Substitutions in an antibody Fv against a Kazal-like domain

The target was a Kazal-like domain-containing protein from Clupeocephala.

Target sequence: MRAALVLLCLAVLYSADAEDKSRLYRRPACGDMTVTQACPLNYSPVCGNDGTTYPNECALCVHRLETNADILIVKEGRC

Starting Fv, with VH and VL each numbered sequentially: VH: QVQLVQSGAEVRKPGASVTVSCKTSGYNSDPPELVWVRQAPGQGLEWMGVIYTDVGYSYFAQKFKGRVTLTRDTSTSTVFMELSSLRSDDTAIYYCARVDQIKFGGKIRNRIDFWGQGTLVTVSS VL: DIVMTQSPLSLPVTPGEAASISCRSSQSPPYSSLRIYIDWYLQKPGQSPQLLIYLTSIRNTGVPHRFSGSGSGTEFTLKISRVEAEDVGVYYCMQLWFIITFGQGTKVEIK

Predicted structure:
């Protein structure tokens, strides 16, 4: 009975709700950018998994290069 | 409607810093994307940088990197442009201007629709 | 950077005549479904720049119909069908697709 309850809890943790959230985030399309590249001025915000709202994906890409951080996009729009 | 009101004229010596403020007002003046443009006497318009006041992010024309800082005070709807290590060729009128977003062809496009009155900064020894 | 080159730099006109200002960008967008759209500004003597035309051809609110913009690719034109005395000033083209760059300006004056 306790073993079955533990297995049920583990199965719940392995459900879609317990999946690795990195599969839900998208990887920004940074290409061959350098830290000195200018970005377009468009405001199309994206929310990084670092909790920062970037004004557009290009700005997030520049920040990834400047900090050598693997920042993913949690969602389109503000955090 | 939307208004951008800048701080008054400034005089500085070479090597000093200057700060110009730009206050936005009007019922459609929610956190704007603001650009800064300067114009030396008898010269054309030169873009300096942009601040996205919603998120506080800014970036600059390469010529001004390291000397210009853009900051905001969201409680007063005011943006500040600081230019450091001033030289005599920094003498110019400095403008803030609002970037407006519009729909065109199913996409969001930008235009600069309102300009501040300009702030003369004079750098002389 | 995208360089915007205006021609002519000085344009004396007789009132009632047409005027035409050209603006050329140094680059096209990286793929054919994107286009550079440009804006036109007038800076009257002693004033801030004011928006005349955006998205290459759309007149801003309150701009007289004698102003028209056209162009595609890397070549753009502002036309004034009948120049009036109030049209004197410096005209700038500008692109804001990739950062912001202005043309050098075209000074329009009555001769």
């Amino acid at each position: 009975m306790r073993a079955a309850l533990v297995l049920l809890c583990l199965a719940v943790l392995y459900s879609a709700d317990a999946e690795d959230k990195s599969r839900l985030y998208r990887r920004p399309a940074c290409g061959d950018m350098t830290v000195t590249q200018a970005c377009p001025l468009n405001y199309s915000p994206v929310c990084g998994n670092d909790g920062t709202t970037y004004p557009n994906e290009c700005a997030l890409c520049v920040h990834r290069l400047e900090t050598n951080a693997d920042i993913l996009i949690v969602k389109e729009g503000r955090c | 409607q939307v208004q951008l009101v800048q701080s008054g004229a400034e005089v500085r010596k070479p090597g000093a810093s200057v700060t110009v403020s730009c206050k936005t007002s009007g019922y459609n003046s929610d956190p704007p994307e603001l650009v800064w443009v300067r114009q030396a006497p008898g010269q054309g318009l030169e873009w300096m940088g942009v601040i996205y006041t919603d998120v506080g992010y800014s970036y600059f024309a390469q010529k001004f990197k390291g000397r210009v800082t853009l900051t905001r005070d969201t409680s007063t709807s005011t943006v500040f442009m600081e230019l450091s290590s001033l030289r005599s060729d920094d003498t110019a009128i400095y403008y803030c201007a609002r970037v407006d977003q519009i729909k065109f062809g199913g996409k969001i496009r930008n235009r600069i629709d309102f300009w501040g009155q300009g702030t003369l900064v004079t750098v002389s020894s | 950077d995208i360089v915007m080159t205006q021609s002519p730099l000085s344009l004396p006109v007789t009132p009632g005549e047409a005027a035409s200002i050209s603006c050329r960008s140094s680059q096209s967008p990286p793929y054919s479904s994107l286009r550079i759209y440009i804006d036109w500004y007038l800076q009257k003597p002693g004033q801030s720049p004011q928006l005349l035309i955006y998205l290459t051809s759309i007149r801003n609110t309150g701009v007289p119909h004698r102003f028209s913009g056209s162009g595609s690719g890397t070549e753009f034109t502002l036309k004034i069908s009948r120049v009036e005395a109030e049209d004197v000033g410096v005209y700038y083209c500008m692109q804001l697709w990739f950062i912001i760059t202005f043309g050098q300006g075209t000074k329009v004056e009555i001769k």

All structures and binding changes here were predicted by computer, not measured.

The first round made VH D54T. The aspartate had hydrogen-bonded to target Y43 and formed a salt bridge with R78. Predicted binding afterwards was much weaker, and no reliable pose emerged. Threonine is neutral and branched, so losing the carboxylate that paired with the arginine was the likely cost.

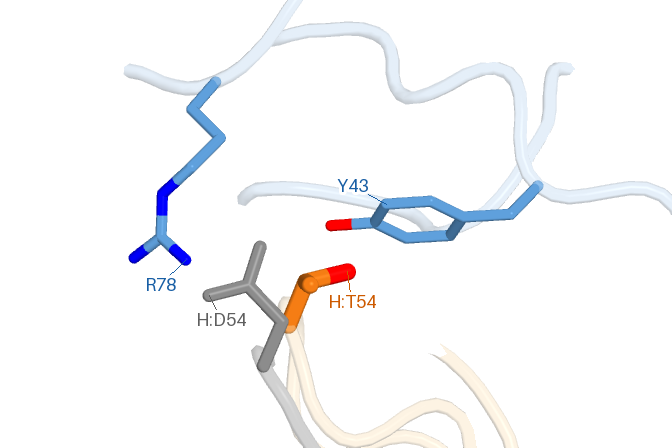
VH D54T overlaid on the parent pose near target Y43 and R78, with the old side chain gray, the new one orange and target residues blue. Each close-up shows one of several predicted models, with close polar atoms joined by dashes; some don't hold up in repeat predictions, and the text doesn't count them.

VL F98Y changed a ring that lay against target A38 and P40. The variant was expected to bind on par with the parent and was not kept. The tyrosine hydrogen-bonded to Q37 in place of that packing, apparently an even trade.

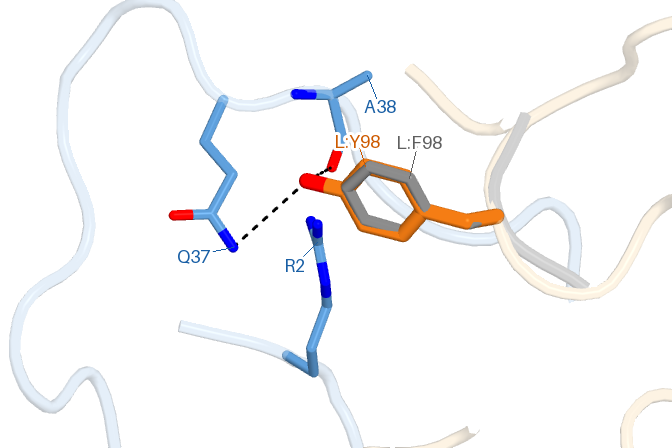
VL F98Y in the new pose, with target R2, Q37 and A38.

Next door, VL I99W replaced an isoleucine resting on target A38. Predicted affinity stood level with the parent's, which stayed in place. Tryptophan still packed on A38, while VH Y59 exchanged its bond to the target C39 backbone for one to A59. Extra bulk seemed to buy nothing.

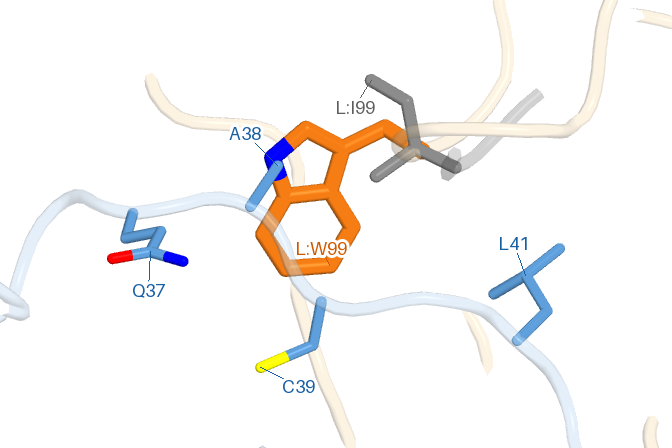
VL I99W beside target Q37, A38, C39 and L41.

VH Y52V altered a tyrosine that packed on target L41, Y43 and P55 and hydrogen-bonded to the L41 backbone. Modelled affinity went down sharply, leaving no trustworthy pose. Valine was probably too short to span those residues.

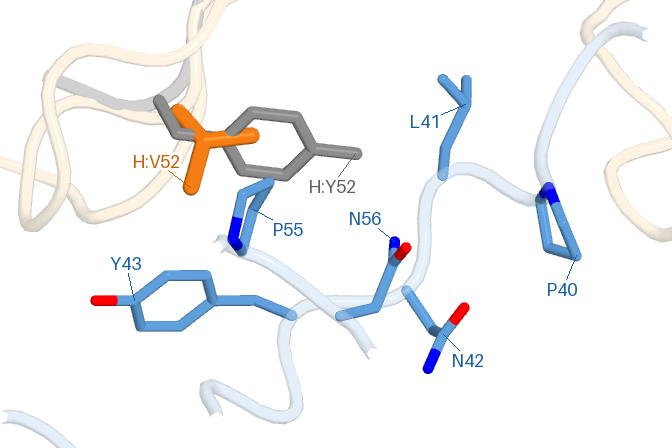
VH Y52V on the parent pose, with target L41, Y43 and P55.

VH D54G+Y57N replaced both the partner of target Y43 and R78 and a ring lying on P55 and A59. Predicted affinity fell steeply, and the complex could not be placed with confidence. A charge and an aromatic surface went together, so their shares could not be separated.

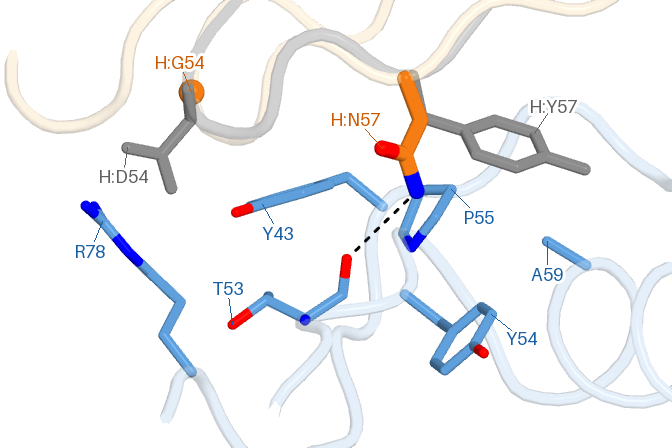
VH D54G+Y57N with target Y43, P55, A59 and R78.

VL F98L+I99G changed the CDR-L3 pair that covered target A38 and P40. Computed binding was much stronger, and this became the parent. VL L98 packed on A38, C39 and P40, VL G99 made a backbone-to-backbone hydrogen bond with C39, and VH Y57 gained target Y54. Smaller residues may have let the main chains approach, though neither substitution was tested alone.

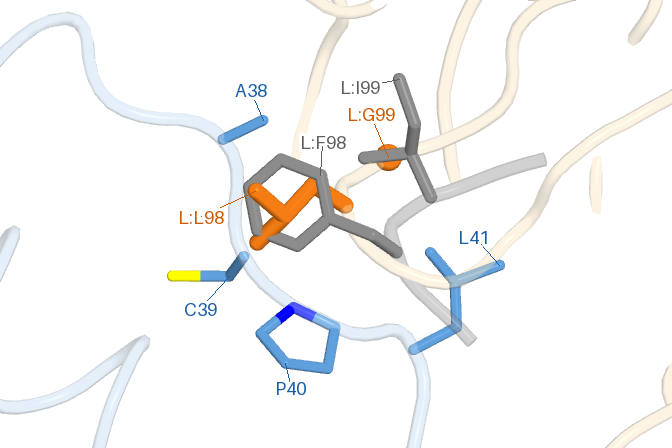
VL F98L+I99G against target A38, C39, P40 and L41.

In CDR-H3, VH N110H replaced an asparagine that only grazed target L41 and N42. The variant was predicted to bind more weakly than the parent and was dropped. Histidine packed on N42, and the contacts did not explain the loss.

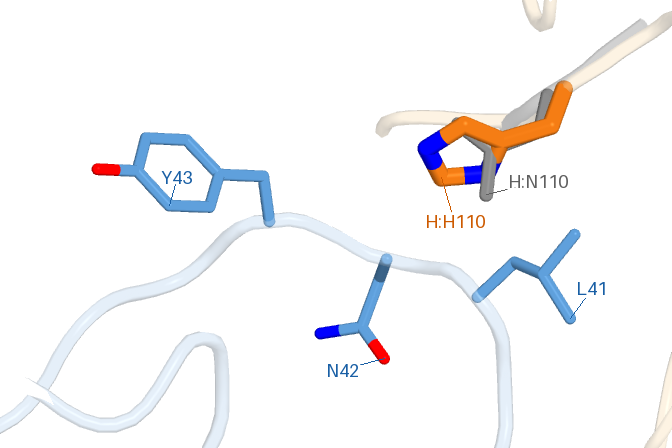
VH N110H near target L41, N42 and Y43.

VH Y52F removed the hydroxyl from the ring that sat on target L41, Y43 and P55 and bonded to the L41 backbone. Predicted affinity stood above the parent's, and the substitution was carried forward. Phenylalanine kept the packing without the bond, while VH Y59 shifted its backbone bonding from target Q37 and C39 to P40. The ring seemed to be what mattered, and the hydroxyl may not have repaid the cost of burying it.

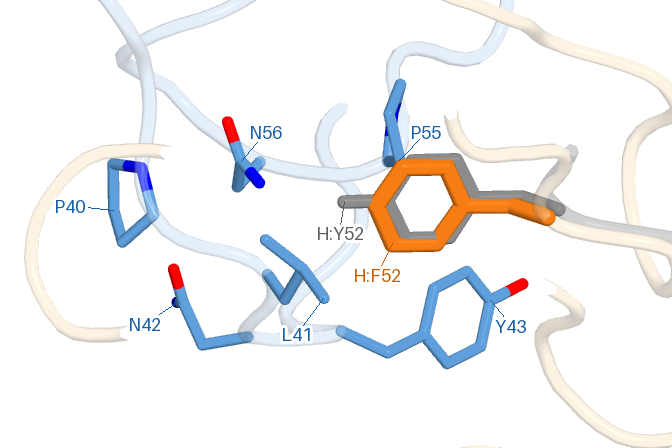
VH Y52F among target L41, Y43 and P55.

VH F52L then put an aliphatic side chain on that same L41, Y43 and P55 patch of the target. Computed affinity dropped a long way, with no dependable pose. As with valine, being hydrophobic was not enough, which suggested a need for a broad, flat ring.

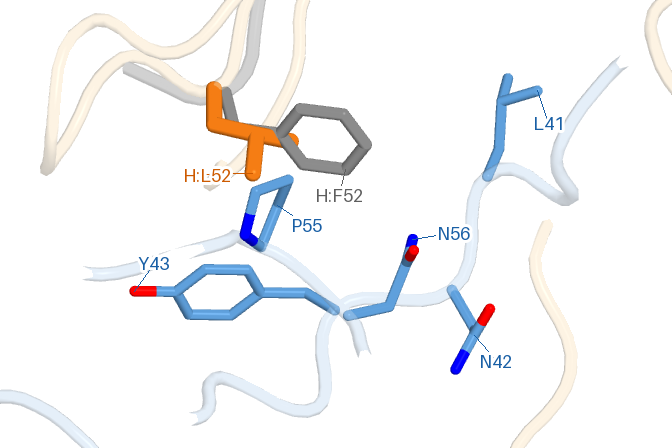
VH F52L on the parent pose, with target L41, Y43 and P55.

In CDR-H1, VH E33L replaced a glutamate in marginal contact with target L41, N42 and Y43. Predicted affinity fell heavily. Leucine packed on L41, as did VH V50 and Y59, so the contacts gave no clear reason. The glutamate may have supported neighbouring loops or suited a polar setting.

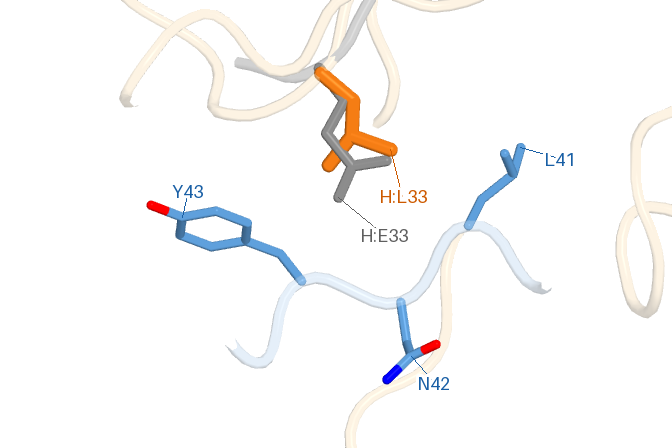
VH E33L near target L41, N42 and Y43.

VH S58A changed a serine with no consistent target contact. Modelled binding was about the same, and the parent was retained. Alanine did not engage the target either, presumably explaining the indifference, although VH N110 picked up a bond to the L41 backbone.

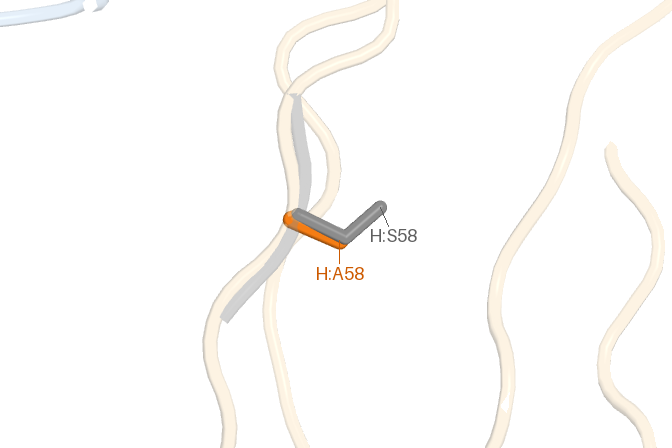
VH S58A, with no target residue close enough to draw.

VH N110F was combined with VL W97R. The asparagine had brushed target L41 and N42, and the tryptophan P40. The variant was expected to bind far more weakly than the parent. Phenylalanine packed on L41 and N42, while arginine stayed peripheral. Crowding, or replacing a ring that supported CDR-L3 with a charge, could have been responsible, but neither was isolated.

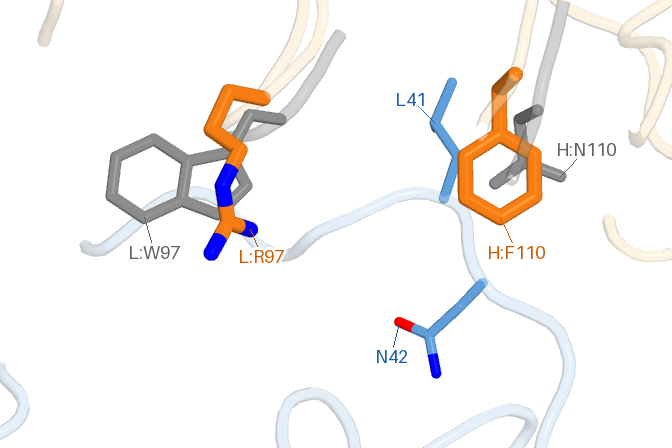
VH N110F with VL W97R, near target L41 and N42.

VH Y57S shortened a side chain that lay across target Y54, P55 and A59. Predicted affinity stood far below the parent's. Serine hardly reached P55, VH V55 lost target Y43, and VH Y59 lost its bond to P40. The ring probably both covered this surface and steadied CDR-H2.

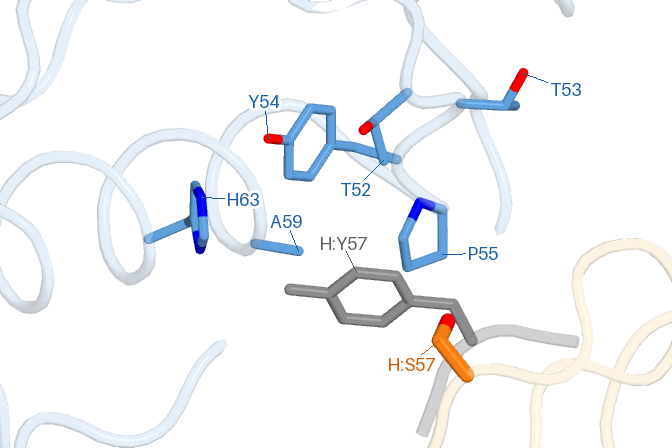
VH Y57S facing target Y54, P55 and A59.

VH F52N put an amide in place of the ring on target L41, Y43 and P55. Modelled affinity went down greatly, and no convincing pose was found. A small polar group presumably could not cover this largely nonpolar patch.

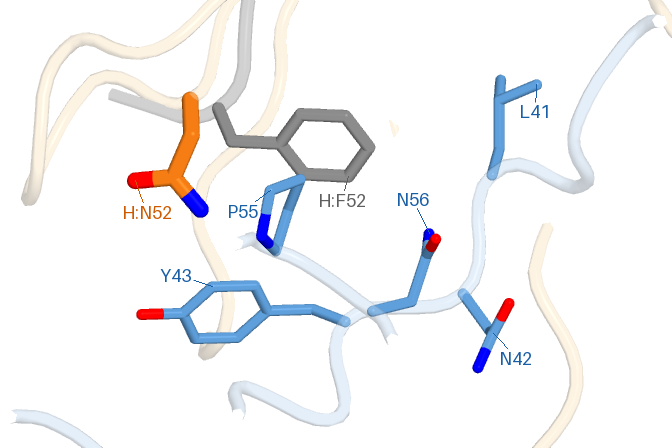
VH F52N on the parent pose, with target L41, Y43 and P55.

VH V50Y enlarged a residue lightly touching target L41. Predicted affinity fell by a wide margin. The tyrosine packed on L41 and hydrogen-bonded to the C39 and P40 backbone, but VH Y59 lost its own bond to P40. The larger ring may have displaced a neighbour that was already well placed.

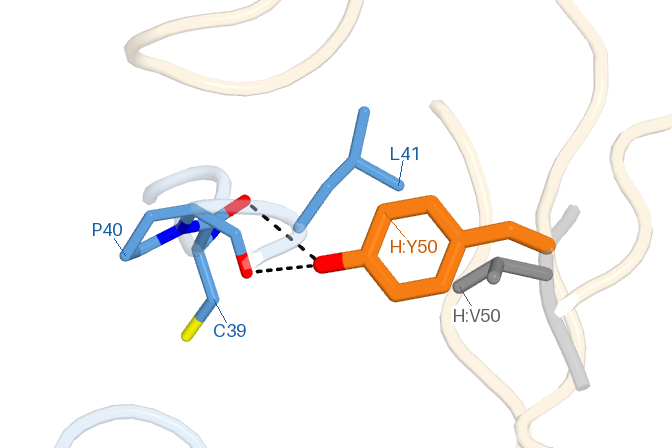
VH V50Y beside target C39, P40 and L41.

VH Y57N+Y59V replaced the tyrosine on target Y54, P55 and A59 and the one that packed on C39 and bonded to the P40 backbone. Computed binding was much weaker, with no reliable pose. Losing the ring at VH 57 might have sufficed, given the serine result, so the cost at VH 59 remained unknown.

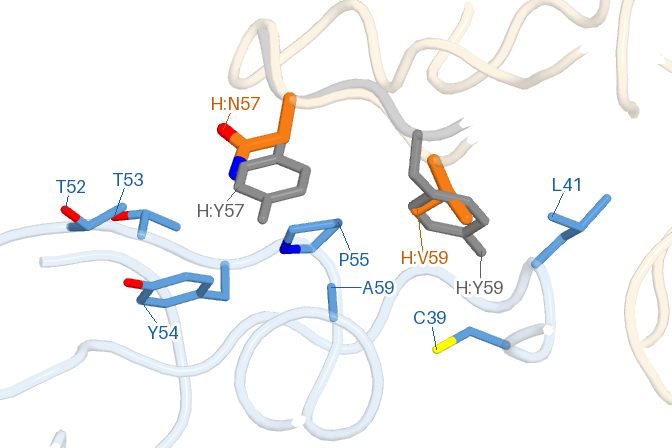
VH Y57N+Y59V with target C39, Y54, P55 and A59.

VH V55I lengthened a side chain packed on target Y43 and T53. The variant was predicted to bind more strongly and became the parent. Isoleucine kept those contacts and also reached P55 and R78, although VH Y57 lost target A59. The added carbon likely filled spare room while preserving the branched shape.

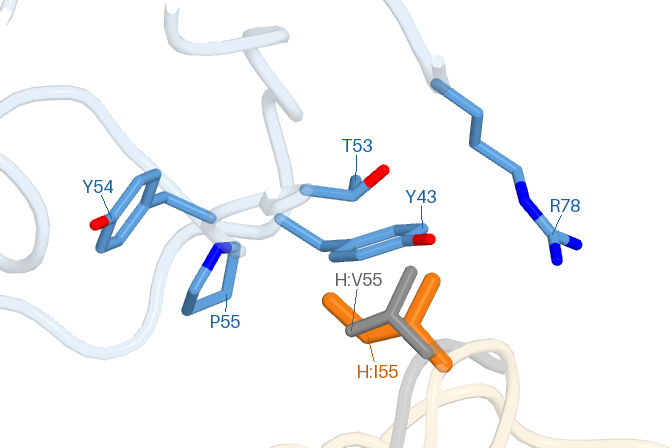
VH V55I among target Y43, T53, P55 and R78.

VH N110P returned to the asparagine skimming target L41 and N42. Predicted affinity stood level with the parent's, so it was not adopted. Proline packed on both residues, and VH Q101 gained bonds to the target L41 and Y43 backbone. As with histidine, closer contact here brought no net benefit.

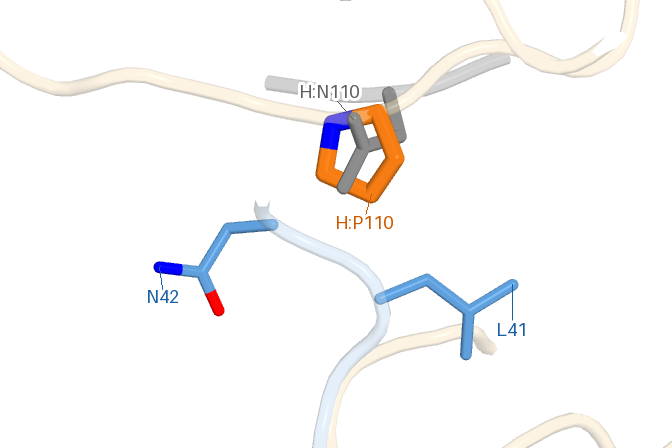
VH N110P near target L41 and N42.

The best design overall carried VH Y52F+V55I and VL F98L+I99G. It was predicted to bind far more strongly than the starting Fv, with a confidently modelled interface.

Final sequence: VH: QVQLVQSGAEVRKPGASVTVSCKTSGYNSDPPELVWVRQAPGQGLEWMGVIFTDIGYSYFAQKFKGRVTLTRDTSTSTVFMELSSLRSDDTAIYYCARVDQIKFGGKIRNRIDFWGQGTLVTVSS VL: DIVMTQSPLSLPVTPGEAASISCRSSQSPPYSSLRIYIDWYLQKPGQSPQLLIYLTSIRNTGVPHRFSGSGSGTEFTLKISRVEAEDVGVYYCMQLWLGITFGQGTKVEIK

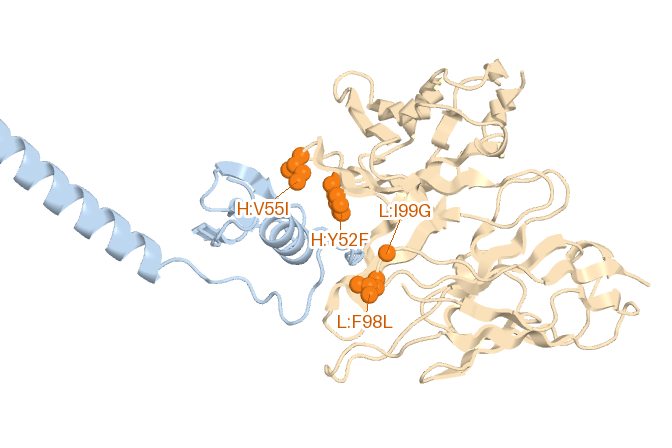
The final complex, with the target pale blue, the binder pale orange and side chains that differ from the start as orange spheres.

The predictions favor a binder that covers target L41, Y43 and P55 with CDR-H2. That meant an aromatic ring at VH 52, preferably phenylalanine, an aspartate at VH 54 for target Y43 and R78, isoleucine at VH 55, and tyrosine at VH 57 over target Y54 and P55. Along the target's A38 to L41 stretch, they favor leucine and glycine together at VL 98 and 99, with the glycine pairing with the C39 backbone. VH Y59 bonded to the P40 backbone, and VH V50 and VL I100 flanked L41. At the rim, VH Q62 touched target T36 and VH K65 formed a salt bridge with E66, though neither was varied.

The predictions argue against shrinking the rings at VH 52 and 57, losing the charge at VH 54, or putting tyrosine at VH 50, leucine at VH 33 or histidine at VH 110. Those last three substitutions all added contacts and still lowered predicted affinity, so a lightly touching residue should not be assumed to have room for improvement.